# Redesigning a nanobody against a bacterial dioxygenase-like enzyme

The binder covers a patch where helical stretches of the target meet neighbouring loops, a surface that is part charged and part greasy. The target is a bacterial enzyme of the catechol 2,3-dioxygenase-like lactoylglutathione lyase family, and the sequence shown may be only one of its domains. The binder is a nanobody. Every structure and every verdict on binding here comes out of prediction; nothing was measured at the bench.

Target sequence: MAPQVSALDHLVLTVSDPEASVAFYTRVLGMRAERFLPADGTTRTALLFGAQKINLHVAGSEFAPHARAPRPGSADLCFLSPAPLSDWRAHLGALGVAVEEGPVPRTGATGPILSIYVRDPDGNLIEIANPAP

Starting binder sequence: QVQLVESGGGLVQAGGSLRLSCAASGRTFSGLIMAWFRQAPGKEREFVAAVRRDGSTEYADSVKGRFTISRDNAKNTVFLQMNSLKPEDTAVYYCAALLFDVEKFPPEGLDYWGQGTQVTVSS

Predicted complex (target, then binder):
């Protein structure tokens, strides 16, 4: 039997301004930020949500090994939320964050979803989705 | 983590001009989106003008053509040049800053605020 993976544990996002990204992902998306200093003295930042995380690399200062062509703004990410999209629209409005598209139906990994789209500070496409019946 | 200090307020006659300054400290100024708000007595704080990282600007309709926002990244300072002042421009003017782009500037969405400077326009 061939070995296989079971889950995505984390991804790396290359960002232009880590403070802007942390502010967006924590204030807008409700993630937690953790910062730590490894023995090499470089600050490392992770964004935590559910059972997963996003590790940040600063463009031009990526930790080795890293993606061959790391670029800010190159990601499309979809996040599930149990909160209704109406609550999301009110929350985004209170923060002045534009909804670029939606609600629209989409196909998620485990079934149909209803989605809205926003942009993060580097212009990554951020989909926020409810599972659909 | 960011401190904002306004200056340049005062009393001025209608039709006159005034230039407000806001000095920022505590992080790289060029990474901030800078804005001015104002609050007249008994009214809610309202958006006046913003300047983004790339230098693009946005103005409330009530001040377009009369006010100019600008930034000097070398001096960590944002300015508001106010021309053709009217008595309805009387307010406390607040400098504000934001860490990421937004399409609108509701006061609740701003990350940092100054203490304000009074502008009084006499008739």
């Amino acid at each position: 039997m061939a070995p296989q993976v079971s889950a995505l544990d984390h991804l790396v996002l290359t960002v232009s301004d880590p403070e802007a990204s942390v502010a967006f992902y924590t204030r807008v998306l409700g993630m937690r930020a953790e910062r730590f200093l490894p023995a090499d003295g470089t600050t490392r930042t992770a964004l935590l949500f559910g059972a997963q995380k996003i590790n940040l690399h600063v463009a031009g200062s990526e930790f080795a090994p890293h993606a061959r062509a790391p670029r800010p703004g190159s990601a499309d990410l979809c996040f599930l939320s149990p909160a209704p999209l109406s609550d999301w629209r009110a929350h985004l409005g209170a923060l002045g964050v534009a909804v670029e598209e939606g609600p629209v139906p989409r196909t998620g990994a485990t079934g149909p979803i209803l989605s809205i789209y926003v942009r993060d500070p580097d212009g990554n496409l951020i989909e926020i989705a409810n599972p659909a019946p | 983590q960011v401190q904002l200090v306004e200056s340049g307020g005062g009393l001025v006659q209608a039709g006159g001009s005034l230039r407000l300054s806001c000095a920022a400290s505590g992080r790289t100024f060029s990474g901030l989106i800078m804005a001015w708000f104002r609050q007249a007595p008994g009214k809610e704080r309202e958006f006046v003008a913003a300047v983004r990282r790339d230098g693009s600007t946005e103005y409330a309709d009530s001040v377009k053509g009369r006010f100019t926002i600008s930034r000097d990244n070398a001096k960590n300072t944002v300015f508001l040049q106010m021309n053709s002042l009217k008595p309805e421009d009387t307010a406390v003017y607040y400098c504000a800053a934001l860490l990421f782009d937004v399409e609108k500037f509701p006061p609740e969405g701003l990350d940092y605020w100054g203490q304000g400077t009074q502008v009084t326009v006499s008739s």

Residues are counted sequentially along each chain, not by an antibody scheme. Both chains have an arginine at position 27, so each is named with its owner.

On the target, Asp17 and Glu19 form an acidic spot, Ala23, Phe24 and Val28 a greasy strip, and Arg27 a basic point among them. Gly96, Ala98 and Pro121 lie in nearby loops. In the starting model, the binder's CDR1 sends its Arg27 to the acidic spot. CDR3 does most of the rest: Leu99 and Phe100 cover the greasy strip, Val102, Glu103 and Pro106 meet the loop around Gly96, and Asp111 forms a salt bridge with target Arg27.

Each design below carries one edit to the template, the best design so far. An edit stays only if the predicted binding improves.

## Gly109Tyr

Once Gly109Tyr is introduced, the predicted interaction between binder and target weakens, so the starting design remains the template. Gly109 sits late in CDR3, where it only grazes target Arg27, Ala94 and Leu95. The model does not settle on a reliable position for Tyr109, so its new contacts cannot be read. Glycine has no side chain, and a likely reason for the loss is that a large aromatic ring is hard to fit here.

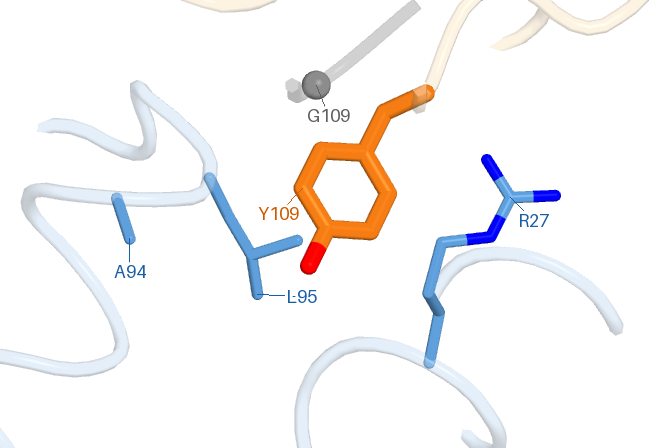
Close-up of Gly109Tyr, with the old residue in gray, the new side chain in orange and target residues Arg27, Ala94 and Leu95 in blue. Throughout, dashed lines are the polar contacts of just the one model drawn; only those that persist from model to model count as bonds in the text.

## Asp111Asn

For binding to the target, Asp111Asn is predicted to be beneficial, and it joins the template. This is surprising on contacts alone. Asp111, near the end of CDR3, forms a salt bridge with target Arg27, while Asn111 has only a glancing contact with it. The lost contact does not explain the gain. One possibility is that the charged pair cost more to bury than it returned, since asparagine is similar in size but carries no charge.

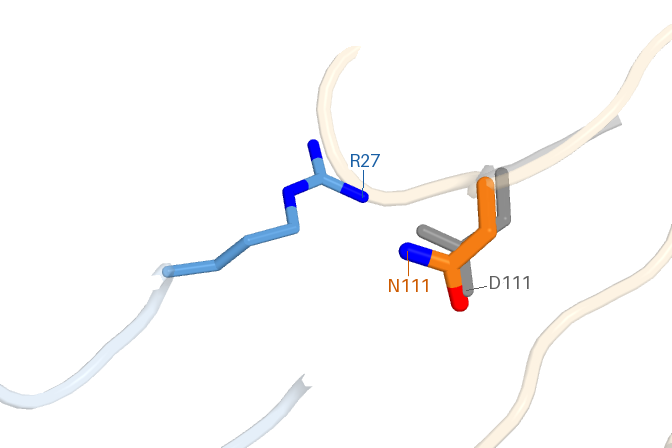
Close-up of Asp111Asn beside target Arg27.

## Gly31Asn

The binder with Gly31Asn is predicted to match the template, which therefore stays as it was. Residue 31 is in CDR1, at the margin of the interface, and both glycine and asparagine make only slight contact with target Asp17. Elsewhere, Leu99 no longer rests against target Ala23, yet the prediction hardly moves. The small polar side chain probably finds little to engage at this edge.

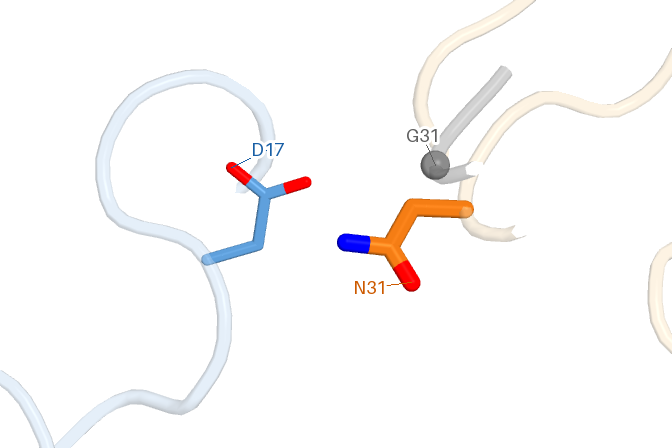
Close-up of Gly31Asn near target Asp17.

## Leu110Gln

Swapped into the template, the Leu110Gln change is predicted to impair binding to the target severely, and it is dropped. Leu110 lies in CDR3 between Gly109 and the new Asn111, and it makes only a light contact with target Arg27. Gln110 has no dependable modelled position, so the contacts cannot show what goes wrong. The two side chains are of similar size, which points to polarity as the likelier problem.

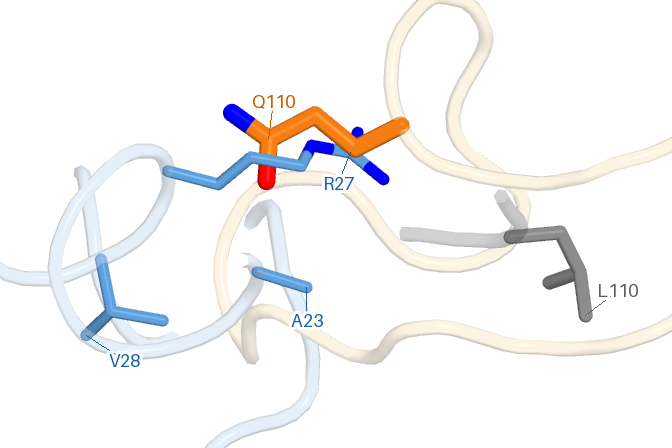
Close-up of Leu110Gln, with the variant laid onto the earlier design's pose, near target Ala23, Arg27 and Val28.

## Phe105Pro

For binding to the target, Phe105Pro is predicted to be very harmful, and the template keeps its phenylalanine. Phe105 is in the middle of CDR3 and has no steady contact with the target, so no lost contact accounts for the drop. Pro105 is not placed with confidence either. Proline restricts the backbone, so the edit may disturb the shape of the loop that carries most of the interface.

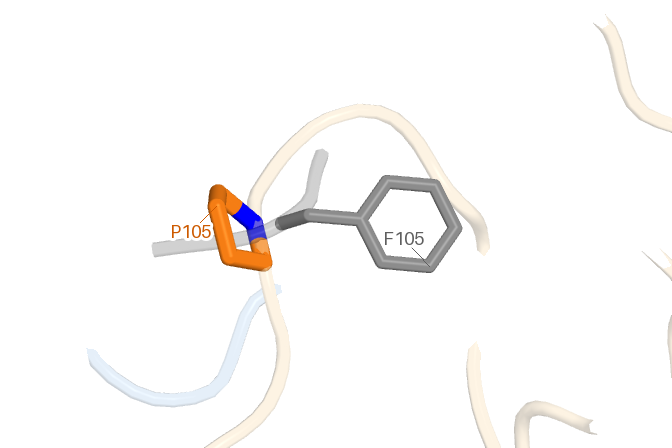
Close-up of Phe105Pro, where no target residue is close enough to be drawn.

## Leu110Ala

Once Leu110Ala is introduced, the predicted interaction with the target strengthens by a large margin, and the edit is carried forward beside Asp111Asn. Leu110 brushed against target Arg27 with little effect. In the new model, the backbone of Ala110 hydrogen-bonds to that arginine. Alanine stays nonpolar but is much smaller, which may let this part of CDR3 settle closer to the target.

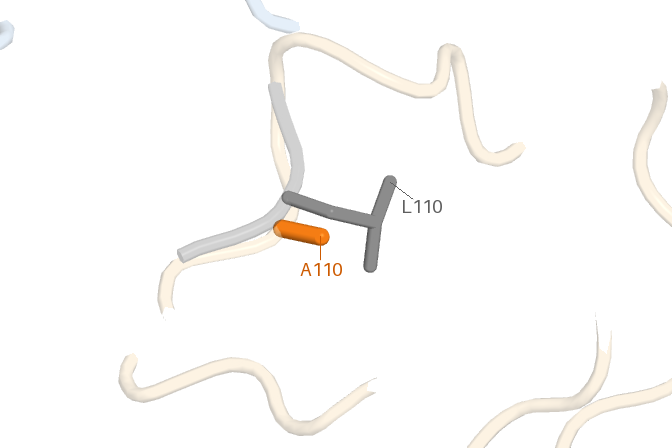
Close-up of Leu110Ala, where no target residue is close enough to be drawn.

## Glu108Leu

For binding to the target, Glu108Leu is predicted to be strongly detrimental, so Glu108 remains. The contacts alone would suggest otherwise. The backbone hydrogen bond from this CDR3 position to target Arg27 survives, and Leu108 also gains contact with target Ala94 and Leu95. What disappears is a negative charge close to a basic residue, and that may matter more than the added greasy contact.

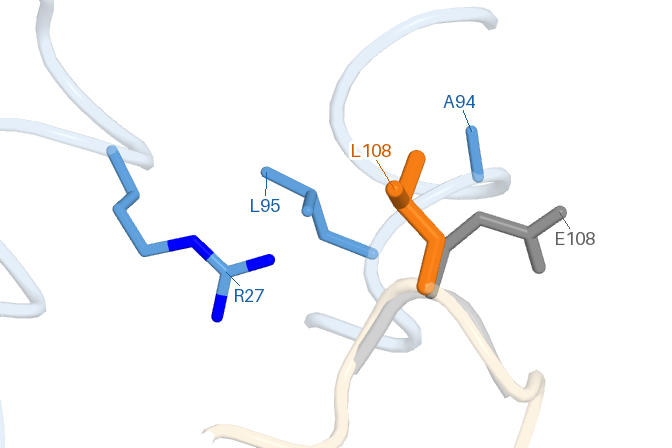
Close-up of Glu108Leu with target Arg27, Ala94 and Leu95.

## Phe100Gln

The binder with Phe100Gln is predicted to fall far short of the template, which is left unchanged. Phe100, early in CDR3, lies against target Ala23, Phe24 and Val28, the greasy strip of the helix. The model gives Gln100 no trustworthy position, so any replacement contacts are unknown. A polar side chain is a poor match for a nonpolar surface, which probably accounts for much of the loss.

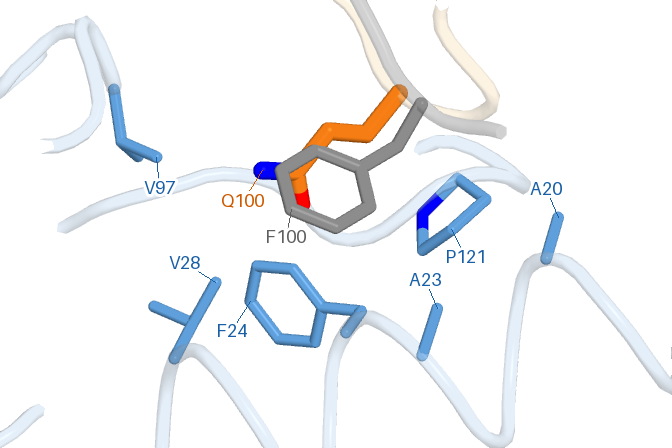
Close-up of Phe100Gln over target Ala20, Ala23, Phe24, Val28, Val97 and Pro121.

## Arg27Thr

Swapped into the template, the binder's Arg27Thr change is predicted to impair binding to the target, and arginine is retained. From CDR1, binder Arg27 forms salt bridges with target Asp17 and Glu19. Thr27 keeps only a hydrogen bond to Glu19. Threonine is short and uncharged, so it likely cannot replace the attraction between arginine and two acids.

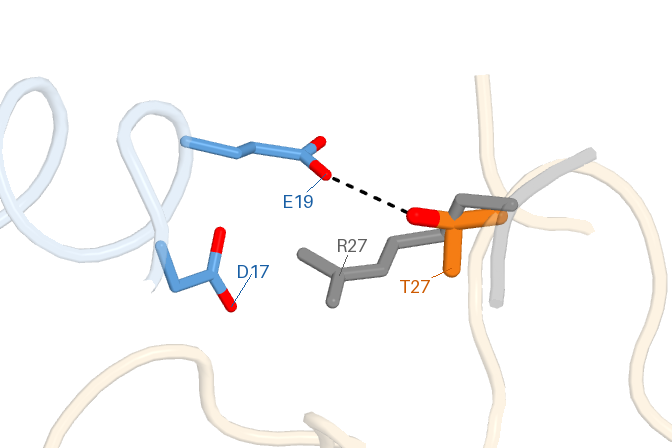
Close-up of the binder's Arg27Thr at target Asp17 and Glu19.

## Leu99Trp

For binding to the target, Leu99Trp is predicted to be very harmful, and Leu99 stays. This residue opens the CDR3 contact surface, resting against target Glu19, Ala20 and Ala23. Trp99 touches the same three residues, so direct contact at this position is not what is lost. The change shows up nearby, where binder Tyr112 gives up its hydrogen bond to target Glu19. The bulk of tryptophan may push its surroundings out of place.

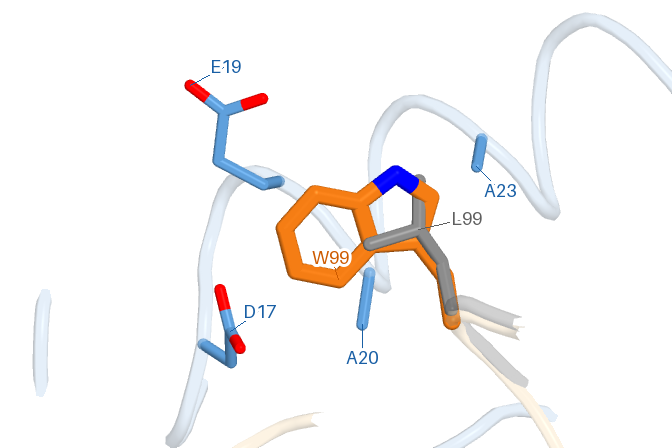
Close-up of Leu99Trp with target Asp17, Glu19, Ala20 and Ala23.

## Phe100Trp

Once Phe100Trp is introduced, the predicted interaction with the target weakens greatly, so the template still has phenylalanine here. Trp100 keeps the contacts with target Ala23, Phe24 and Val28 and adds target Arg27. Binder Gln1 also comes to rest on target Glu19, but Leu99 loses its hold on target Ala23. More contact does not bring better predicted binding, perhaps because the larger ring system crowds a space that phenylalanine already fills well.

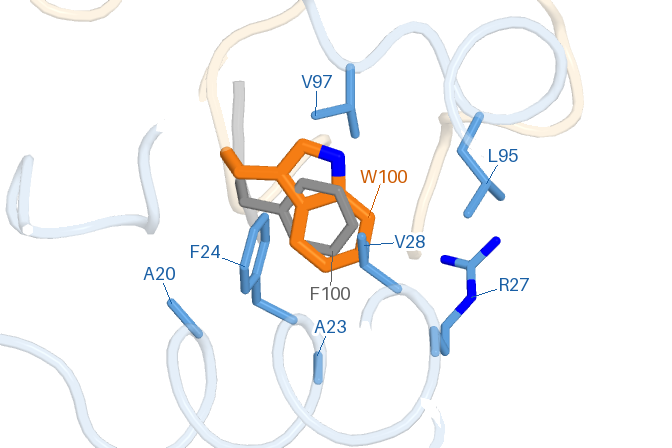
Close-up of Phe100Trp with target Ala20, Ala23, Phe24, Arg27, Val28, Leu95 and Val97.

## Val102Leu

For binding to the target, Val102Leu is predicted to be detrimental, and the edit is not kept. Val102, in CDR3, sits against target Gly96. Leu102 keeps that contact and reaches target Val97 as well, while Leu99 again comes away from target Ala23. The chemistry is still greasy, so the extra size of leucine is the likelier cause, possibly by shifting the loop.

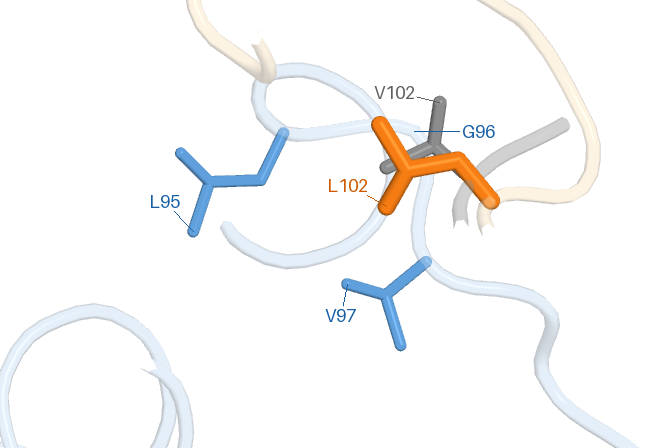
Close-up of Val102Leu with target Leu95, Gly96 and Val97.

## Pro106Arg

The binder with Pro106Arg is predicted to underperform the template by a wide margin, so Pro106 is kept. In CDR3, this proline lies against target Leu95 and Gly96. The side chain of Arg106 instead hydrogen-bonds to the backbone of target Gly93. One polar contact apparently does not repay the loss of the compact nonpolar fit.

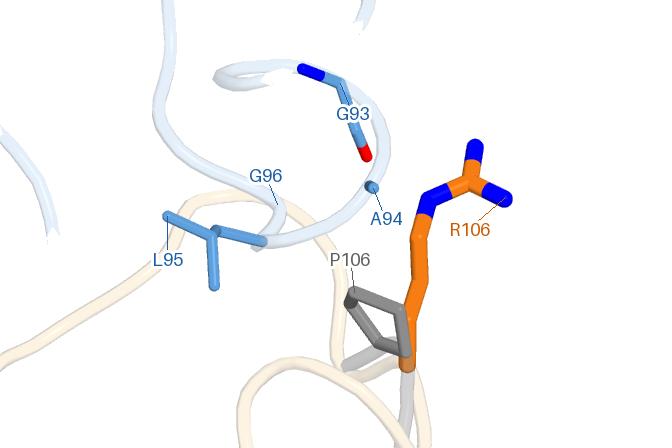
Close-up of Pro106Arg with target Gly93, Ala94, Leu95 and Gly96.

## Phe29Val

Swapped into the template, the Phe29Val change is predicted to boost binding to the target, and it is carried forward with Leu110Ala and Asp111Asn. Residue 29 is in CDR1, and neither phenylalanine nor valine has a steady contact with the target, so the contacts offer no explanation. Valine is smaller, and any benefit may come indirectly, through the way CDR1 settles.

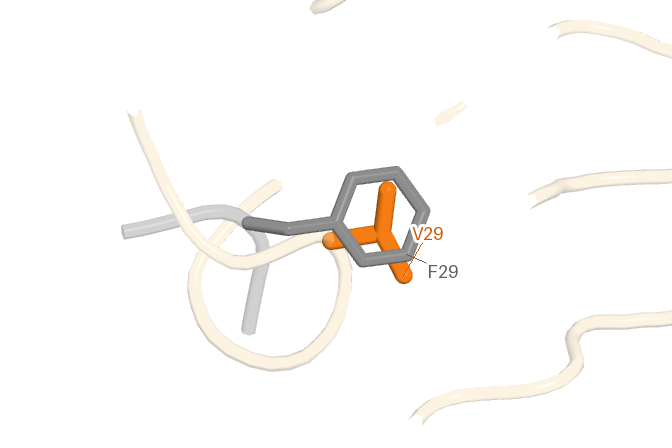
Close-up of Phe29Val, where no target residue is close enough to be drawn.

## Arg27Tyr

For binding to the target, the binder's Arg27Tyr is predicted to be harmful, and the template is unchanged. Tyr27 hydrogen-bonds to target Asp17 and lies against Glu19, but both salt bridges are gone. Around it, Leu99 loses contact with Glu19, and Tyr112 loses its hydrogen bond to that same acid. A neutral ring can touch this acidic spot, but it probably cannot balance its charge.

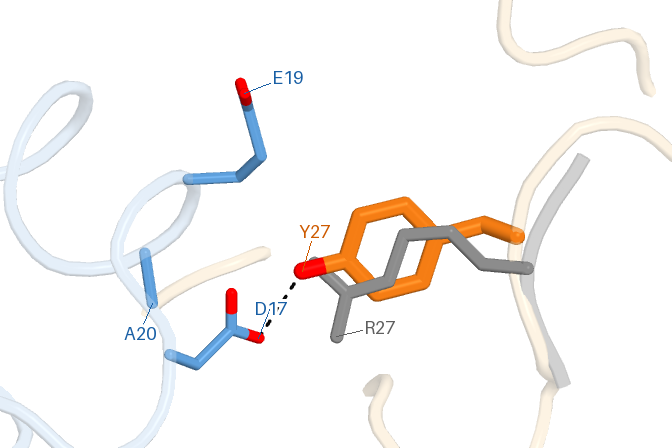
Close-up of the binder's Arg27Tyr with target Asp17, Glu19 and Ala20.

## Arg27His

Once the binder's Arg27His is introduced, the predicted interaction with the target weakens, and arginine keeps its place. His27 makes only faint contact with target Asp17 and Glu19 where arginine bridged both. Histidine is shorter and often uncharged near neutral pH, which fits the weaker hold.

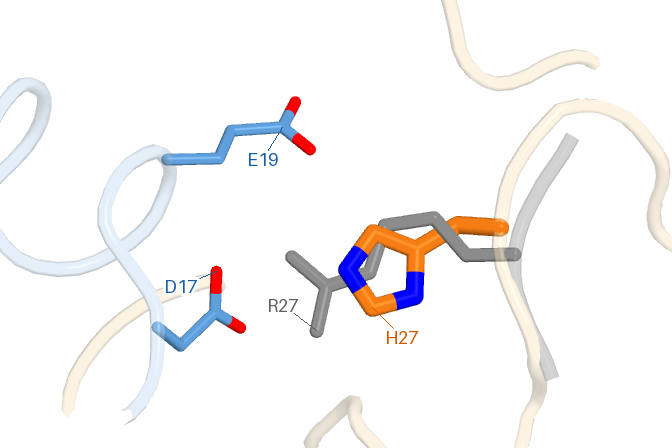
Close-up of the binder's Arg27His at target Asp17 and Glu19.

## Gly109Arg

For binding to the target, Gly109Arg is predicted to be strongly detrimental, and the template keeps its glycine. Gly109 just grazes target Arg27 and Leu95, and Arg109 has no reliable modelled position. As with tyrosine, a long side chain replaces none at all, and lack of room is a plausible reason for both losses.

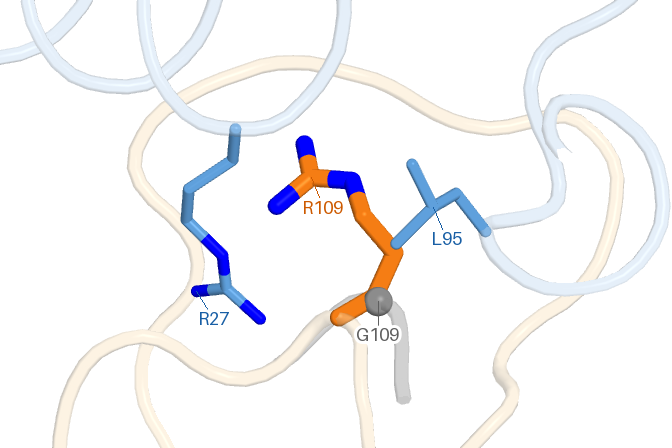
Close-up of Gly109Arg near target Arg27 and Leu95.

## The best design

The best design carries Phe29Val/Leu110Ala/Asp111Asn and is predicted to bind far better than the starting nanobody.

Final binder sequence: QVQLVESGGGLVQAGGSLRLSCAASGRTVSGLIMAWFRQAPGKEREFVAAVRRDGSTEYADSVKGRFTISRDNAKNTVFLQMNSLKPEDTAVYYCAALLFDVEKFPPEGANYWGQGTQVTVSS

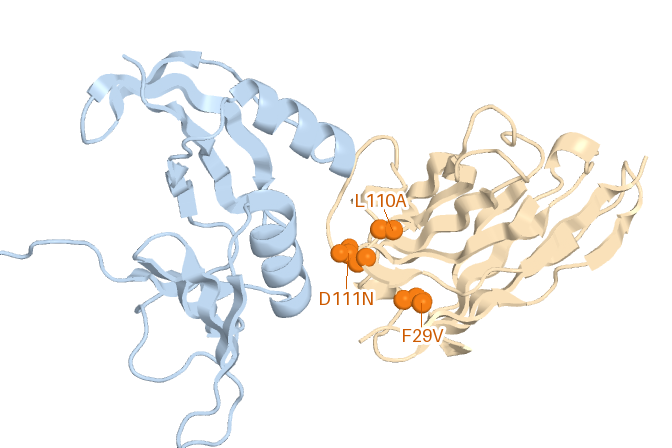
The whole final complex, with the target in pale blue, the binder in pale orange and the side chains that differ from the start as orange spheres.

## What this target wants from a binder

The predictions favor an arginine at CDR1 position 27, facing target Asp17 and Glu19; threonine, tyrosine and histidine all do worse there. For the greasy strip around target Ala23, they favor Leu99 and Phe100. Tryptophan fails at both positions despite ample contact, and glutamine fails at 100. Near target Gly96, compact Val102 and Pro106 are preferred to leucine and arginine respectively.

The end of CDR3, beside target Arg27, calls for small residues: glycine at 109 and alanine at 110, with long side chains best avoided. Glu108 is worth keeping, though a salt bridge is not always an asset, since Asn111 is preferred to aspartate. Phe105 and residue 29 matter without steady contact, so their roles remain uncertain, and position 31 tolerates either glycine or asparagine. Above all, the predictions favor fit and matching chemistry over a larger number of contacts.